The target is a globin family profile domain-containing protein from Erythrobacteraceae, possibly a single domain of the full protein.

Target sequence: MTRDRSDLAQASLERLAEVGGDITRPVLDAYYARHPDARASFEHHGLGETAVLEGRMVAESLYLLLTWVEDPATARIDHGTAIVHHNDSLDIPPRWYLGLVDAALEVLLHTIPADAPDERALWLAVRDEFASFVESLRSEFVHDDGGDPLPRFEAPLPAD

The site is mostly helical. It centres on a nonpolar patch formed by target Ala17, Ile23, Val58, Ala59 and Leu62, with Val52 and Leu53 further along and charged residues such as Glu14, Arg56, Glu60 and Glu70 around them.

Starting binder: MSKKKKKKRNSKLAEYFESVFLEFAEAFIKSIKNGDISPEEYEEDMEFLARLAALIAKLRRNQ

This minibinder has 63 residues and two helices. All structures here are computed, and every verdict on binding is a prediction drawn from a modelled interface, not a measurement. Each step edits the template, meaning the best design so far.

## Step 1

Q: What does Leu13Lys/Arg51Trp do to the starting binder?

A: It ranks far worse. Originally, binder Leu13 rests against target Leu16, Ala17 and Ile23, while binder Arg51 forms a salt bridge with target Glu60. The variant cannot be placed reliably. Putting a charge among nonpolar residues and removing an ion pair are both plausible causes.

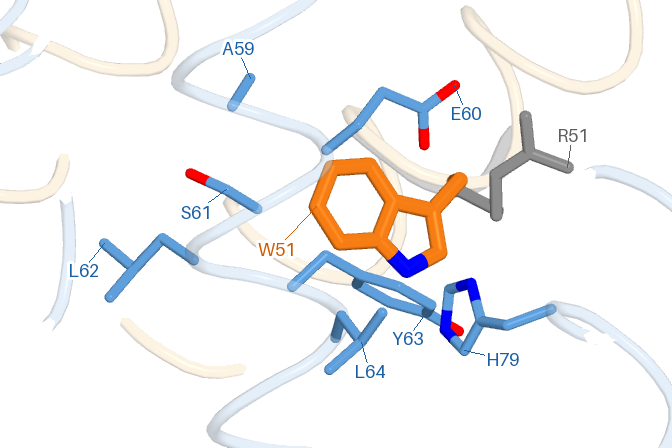
Arg51Trp is overlaid on the earlier pose near target Glu60 and Tyr63, with the old side chain gray, the new one orange and target residues blue. Throughout, dashed lines are the polar contacts of just the one model drawn; the discussion ignores those that don't recur across predictions.

## Step 2

Q: How does Tyr16Trp/Glu40Arg fare?

A: It is expected to enhance affinity greatly and becomes the template. Binder Tyr16 lay beside target Gly21 and Asp22 and hydrogen-bonded to Thr24. In a shifted pose, tryptophan meets target Ile23, Val58, Ala59 and Leu62, a good match for its broad, largely nonpolar ring system. Binder Arg40 keeps a hydrogen bond to target His85 and also leans against it, while binder Ser11 and Lys12 gain hydrogen bonds to target Glu14. Some packing by binder Leu13 and Val20 is lost. The two edits' contributions cannot be separated.

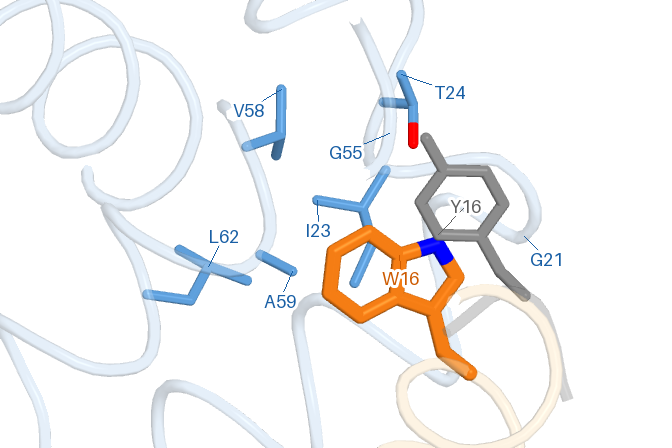
Tyr16Trp is shown with target Ile23, Val58, Ala59 and Leu62.

## Step 3

Q: What follows from Ala27Phe/Arg51Lys?

A: The design ranks better, and both edits carry forward. Binder Ala27 reached only target Val52, whereas phenylalanine also reaches Glu49 and Leu53. Binder Lys51 keeps the contacts with target Glu60 and Tyr63 without arginine's close approach to the positive target Arg56. Wider packing, less repulsion or both may explain the gain.

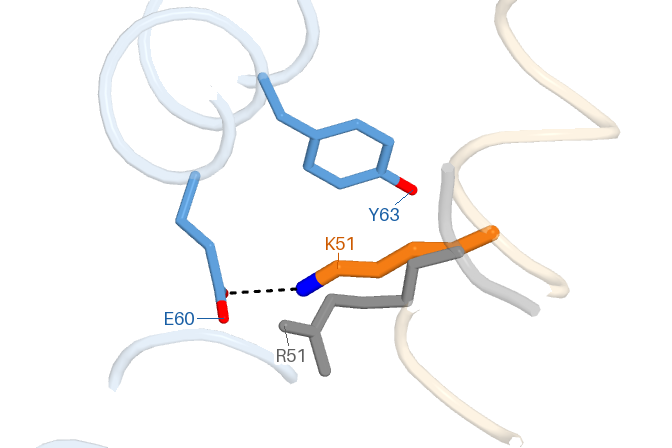
Arg51Lys is shown beside target Glu60 and Tyr63.

## Step 4

Q: How does Lys7Asn/Lys12Arg/Leu13Trp/Phe48Lys compare with the template?

A: It is expected to hurt badly, and no dependable binding arrangement emerges. In the template, binder Leu13 fits against target Leu13, Glu14 and Ala17, and binder Phe48 covers target Arg56 and Glu60. Tryptophan may crowd the first spot and lysine may be repelled by target Arg56, but no single edit can be blamed.

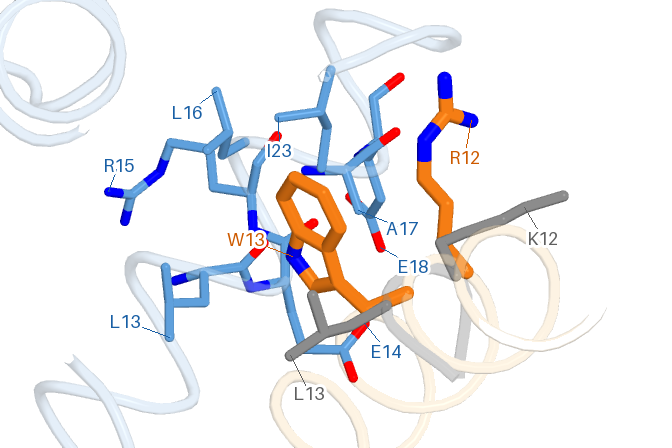
Leu13Trp/Lys12Arg is overlaid on the earlier pose near target Leu13, Glu14, Ala17 and Glu18.

## Step 5

Q: What is the effect of Phe27Arg/Asn62Arg?

A: The pair ranks far worse. Binder Arg27 forms a salt bridge with target Glu49 and still meets Val52, but loses Leu53. Binder Arg62 finds no lasting partner. The new ion pair may be a poor exchange for nonpolar packing.

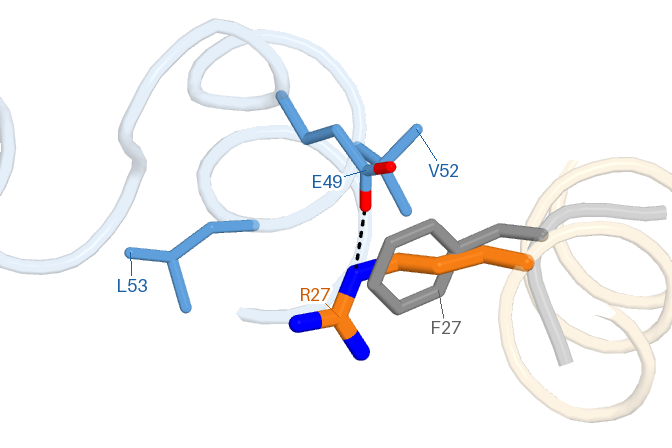
Phe27Arg appears with target Glu49, Val52 and Leu53.

## Step 6

Q: What happens with Lys7Ser/Leu13His?

A: It is expected to reduce affinity sharply, and the binder's placement becomes uncertain. Binder Lys7 had no stable contact, so suspicion falls on position 13, where a polar ring replaces the leucine that lay against target Leu13 and Ala17.

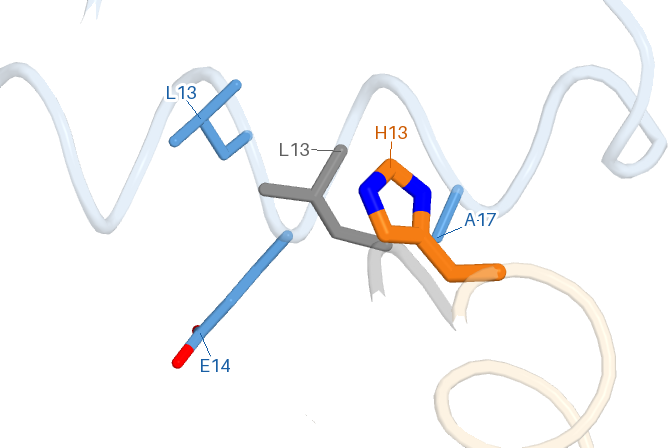
Leu13His is drawn with target Leu13, Glu14 and Ala17.

## Step 7

Q: Where does Lys7Asn/Val20Leu rank?

A: It ranks far worse. Binder position 7 stays free of the target, while Leu20 adds target Gly55 to valine's contact with Ala59. The contacts alone do not explain the drop, though these small target residues may let the helices approach too closely for a longer side chain.

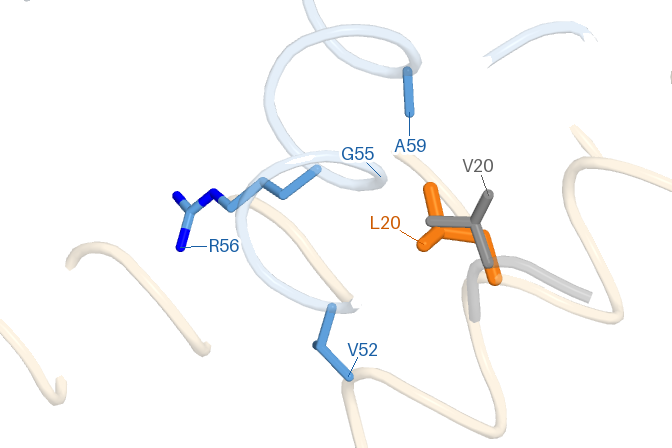
Val20Leu is shown near target Gly55 and Ala59.

## Step 8

Q: What does Phe17Leu/Arg40Glu do?

A: It is expected to hurt considerably. Binder Phe17 spanned target Ala59 and Leu62, but leucine reaches only Ala59, and binder Glu40 lets go of target His85. Binder Ser11 and Lys12 also lose their hydrogen bonds to target Glu14. Both helices give up contacts, so either edit could be responsible.

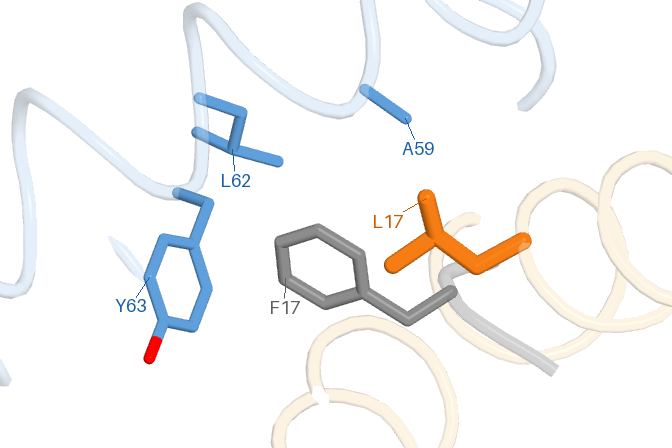
Phe17Leu appears beside target Ala59, Leu62 and Tyr63.

## Step 9

Q: How does Leu13Tyr/Glu23Gln turn out?

A: This variant ranks far worse. Binder Tyr13 still meets target Leu13 and Ala17, but binder residues 11 to 13 lose their hydrogen bonds to target Glu14, suggesting that the larger ring displaces this segment. Binder position 23 grazes target Val52 as before. A new salt bridge from binder Lys30 to target Glu49 is not enough to compensate.

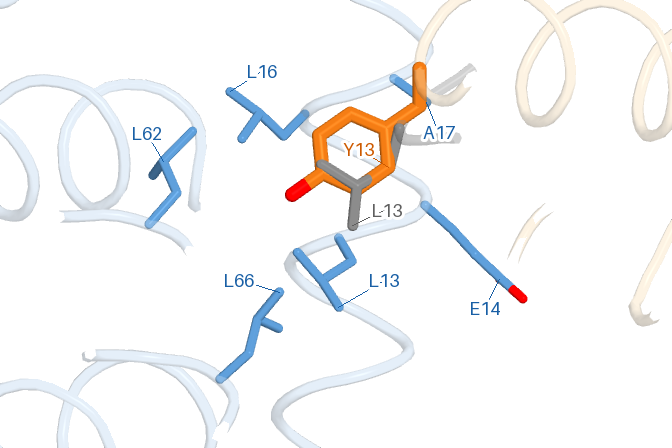
Leu13Tyr is shown among target Leu13, Glu14, Ala17 and Leu62.

## Step 10

Q: What comes of Leu59Thr/Gln63His?

A: It ranks about the same, so the template stays. Binder Thr59 keeps a faint contact with target Gln10 and drops one with Leu66, while binder His63 sits more closely against target Glu14. This end of the binder seems to contribute little.

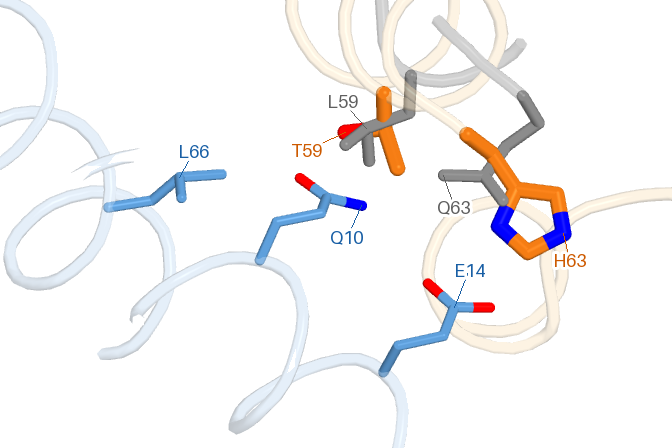
Leu59Thr/Gln63His is drawn with target Gln10, Glu14 and Leu66.

## Step 11

Q: What is predicted for Lys12Glu/Val20Phe?

A: The edits are expected to reduce affinity greatly. Binder Glu12 loses lysine's contacts with target Glu14 and Glu18, perhaps through charge repulsion. Binder Phe20 leaves target Ala59 for Val52, Gly55 and Arg56, and binder Leu55 parts from target Tyr63. Excess bulk at position 20 would also fit step 7, although neither step isolates it.

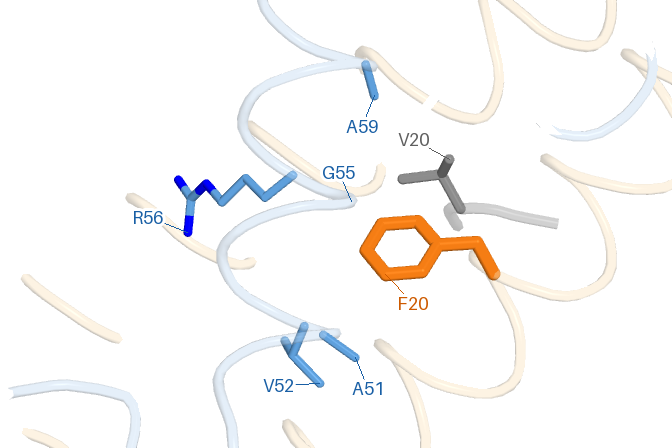
Val20Phe is shown with target Val52, Gly55, Arg56 and Ala59.

## Step 12

Q: How does Glu23Pro/Ser38Thr/Ala57Val/Lys58Arg fare?

A: Predicted affinity is essentially unchanged, and the edits are not kept. Binder Arg58 preserves the salt bridge to target Glu70, as another positive residue can. Binder positions 38 and 57 have no steady partners, and Pro23 only brushes target Val52, as glutamate did.

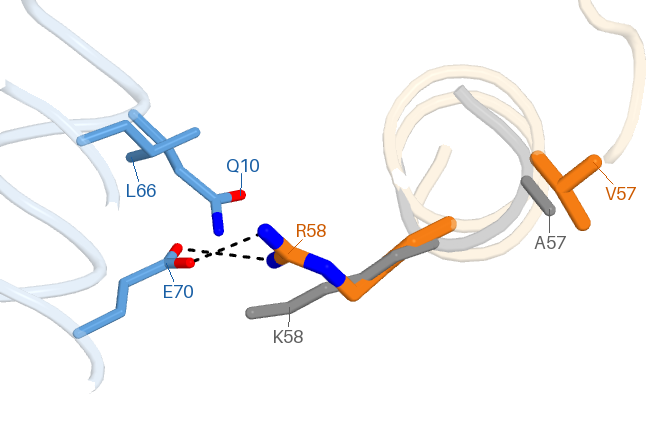
Lys58Arg/Ala57Val appears with target Gln10, Leu66 and Glu70.

## Step 13

Q: What about Lys7Gly/Phe17Leu/Ser38Thr/Lys58Arg?

A: It ranks worse. Binder Arg58 adds contacts with target Gln10 and Leu13, but binder Leu17 loses target Leu62 and hardly reaches Ala59. The hydrogen bonds from binder Ser11 and Lys12 to target Glu14 disappear again. Since Ser38Thr and Lys58Arg were tolerated in step 12, Phe17Leu is the likeliest cause.

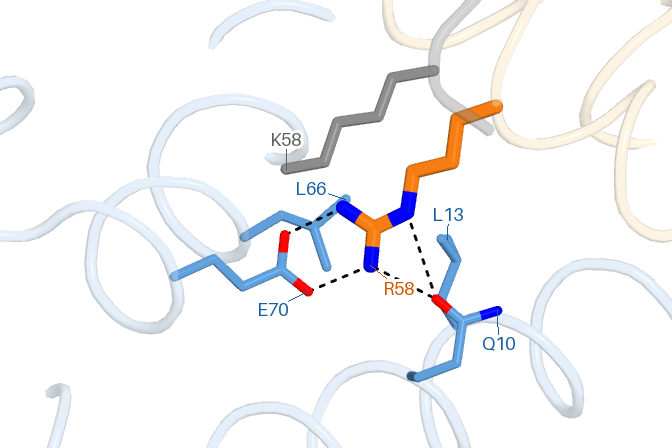
Lys58Arg is shown near target Gln10, Leu13 and Glu70.

## Step 14

Q: What does Lys7Tyr/Ala14Gly do?

A: It is expected neither to help nor to hurt, and the template stands. Neither original binder residue engages the target steadily. Tyr7 remains free, and Gly14 merely skims target Glu14.

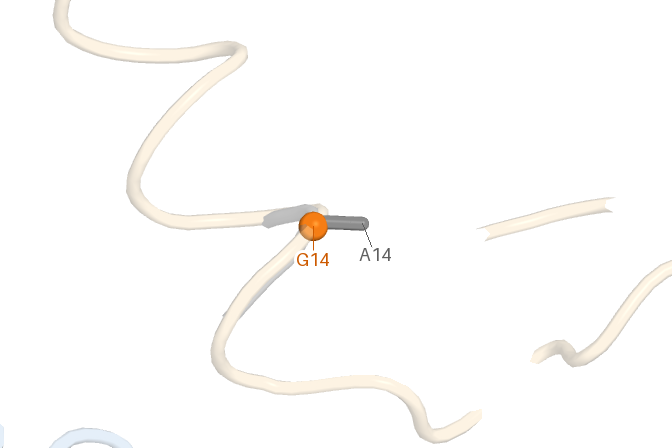
Ala14Gly is shown with no target residue close enough to draw.

## Step 15

Q: Where does Trp16Phe/Glu23Pro rank?

A: It comes out roughly level with the template, which is retained. Binder Phe16 loses target Val58 but keeps Ile23, Ala59 and Leu62, and binder Pro23 remains marginal. A smaller aromatic ring apparently covers enough of the nonpolar patch.

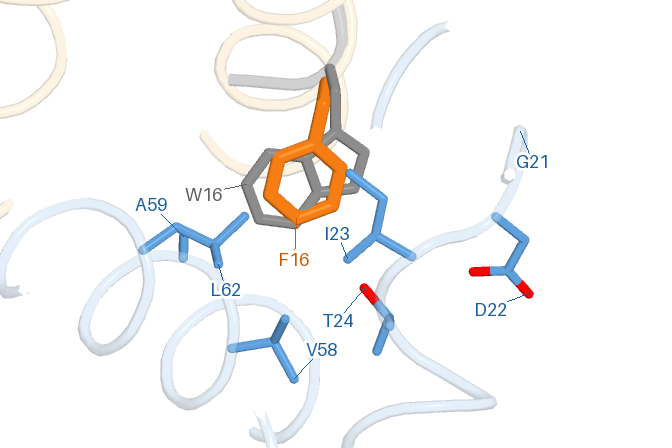
Trp16Phe is drawn with target Ile23, Val58, Ala59 and Leu62.

## Step 16

Q: What is the effect of Phe17Ile/Glu23Asp?

A: A large reduction in affinity is expected. Binder Ile17 loses target Leu62 and only grazes Ala59, while binder Ser11 and Lys12 release target Glu14. Contact at binder position 23 stays faint. Like leucine, isoleucine seems to lack the reach of the phenyl ring.

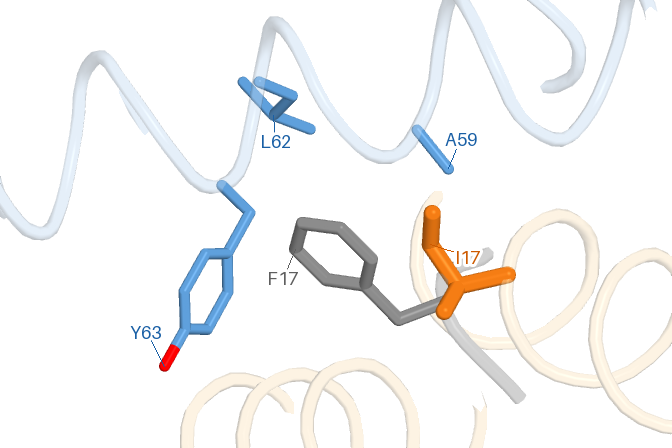
Phe17Ile appears with target Ala59, Leu62 and Tyr63.

## Step 17

Q: How does Glu44Gln/Leu55His compare?

A: It is expected to hurt. Binder Gln44 still lies lightly against target Arg56 and His85, and binder His55 still meets target Tyr63 and Leu66, so the contacts offer no clear reason. Histidine may suit those hydrophobic neighbours less well, or the lost negative charge near target Arg56 may matter.

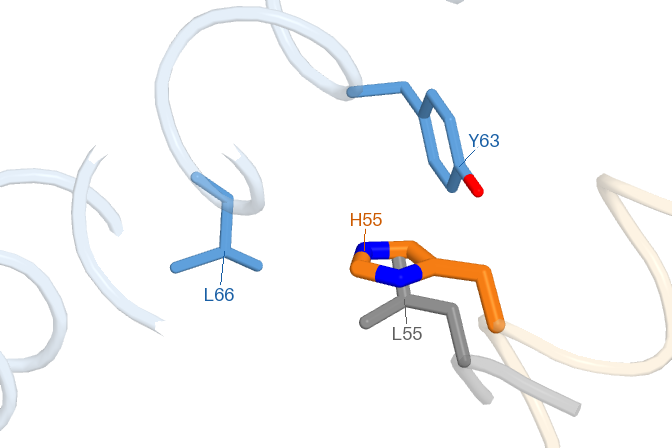
Leu55His is shown beside target Tyr63 and Leu66.

## Step 18

Q: What happens with Glu15Asp/Glu23Ala/Phe27Leu/Glu44Asp?

A: The design ranks better and becomes the template. Binder Ala23 settles against target Val52, and binder Leu27 keeps phenylalanine's partners, target Glu49, Val52 and Leu53. Binder Asp15 has no steady contact, while Asp44 adds a faint one with target His86. Elsewhere, binder Val20 gains target Gly55 and binder Phe48 gains target Ala59. Smaller side chains may allow a closer fit, but the gain belongs to the edits as a group.

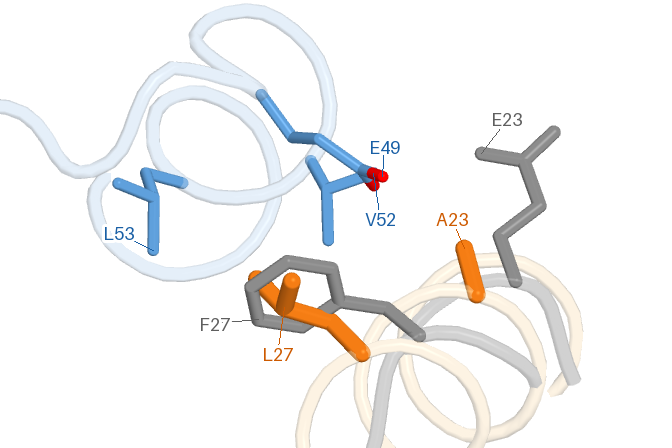
Phe27Leu/Glu23Ala is drawn with target Glu49, Val52 and Leu53.

## What the target wants

The best design comes from step 18 and ranks far better than the start, with a confidently modelled interface. It carries Glu15Asp/Tyr16Trp/Glu23Ala/Ala27Leu/Glu40Arg/Glu44Asp/Arg51Lys.

Final sequence: MSKKKKKKRNSKLADWFESVFLAFAELFIKSIKNGDISPREYEDDMEFLAKLAALIAKLRRNQ

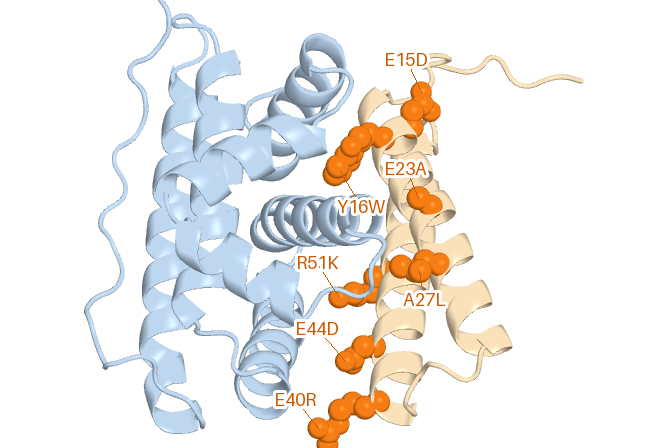
The final complex shows the target in pale blue and the binder in pale orange, with side chains that differ from the start as orange spheres.

The predictions favor a closely fitted nonpolar face on the binder's first helix: leucine at 13, tryptophan or phenylalanine at 16, phenylalanine at 17 and a compact valine at 20. Further along, they favor phenylalanine or leucine at 27 against target Val52 and Leu53, with alanine fitting at 23. The higher-ranking designs also keep the hydrogen bonds from binder residues 11 to 13 to target Glu14.

On the second helix, the favored design sets binder Phe48 over target Arg56, Ala59 and Glu60, binder Lys51 and Leu55 against target Tyr63, and binder Arg40 beside target His85. Salt bridges join binder Asp45 to target Arg56 and a positive binder residue 58 to target Glu70.

Because edits always came in groups, the warnings are inferences. The predictions disfavor charged or aromatic residues at binder position 13, aliphatic replacements at 17, extra bulk at 20 and arginine at 27, and more tentatively a negative charge at 12 or polar residues at 48 and 55.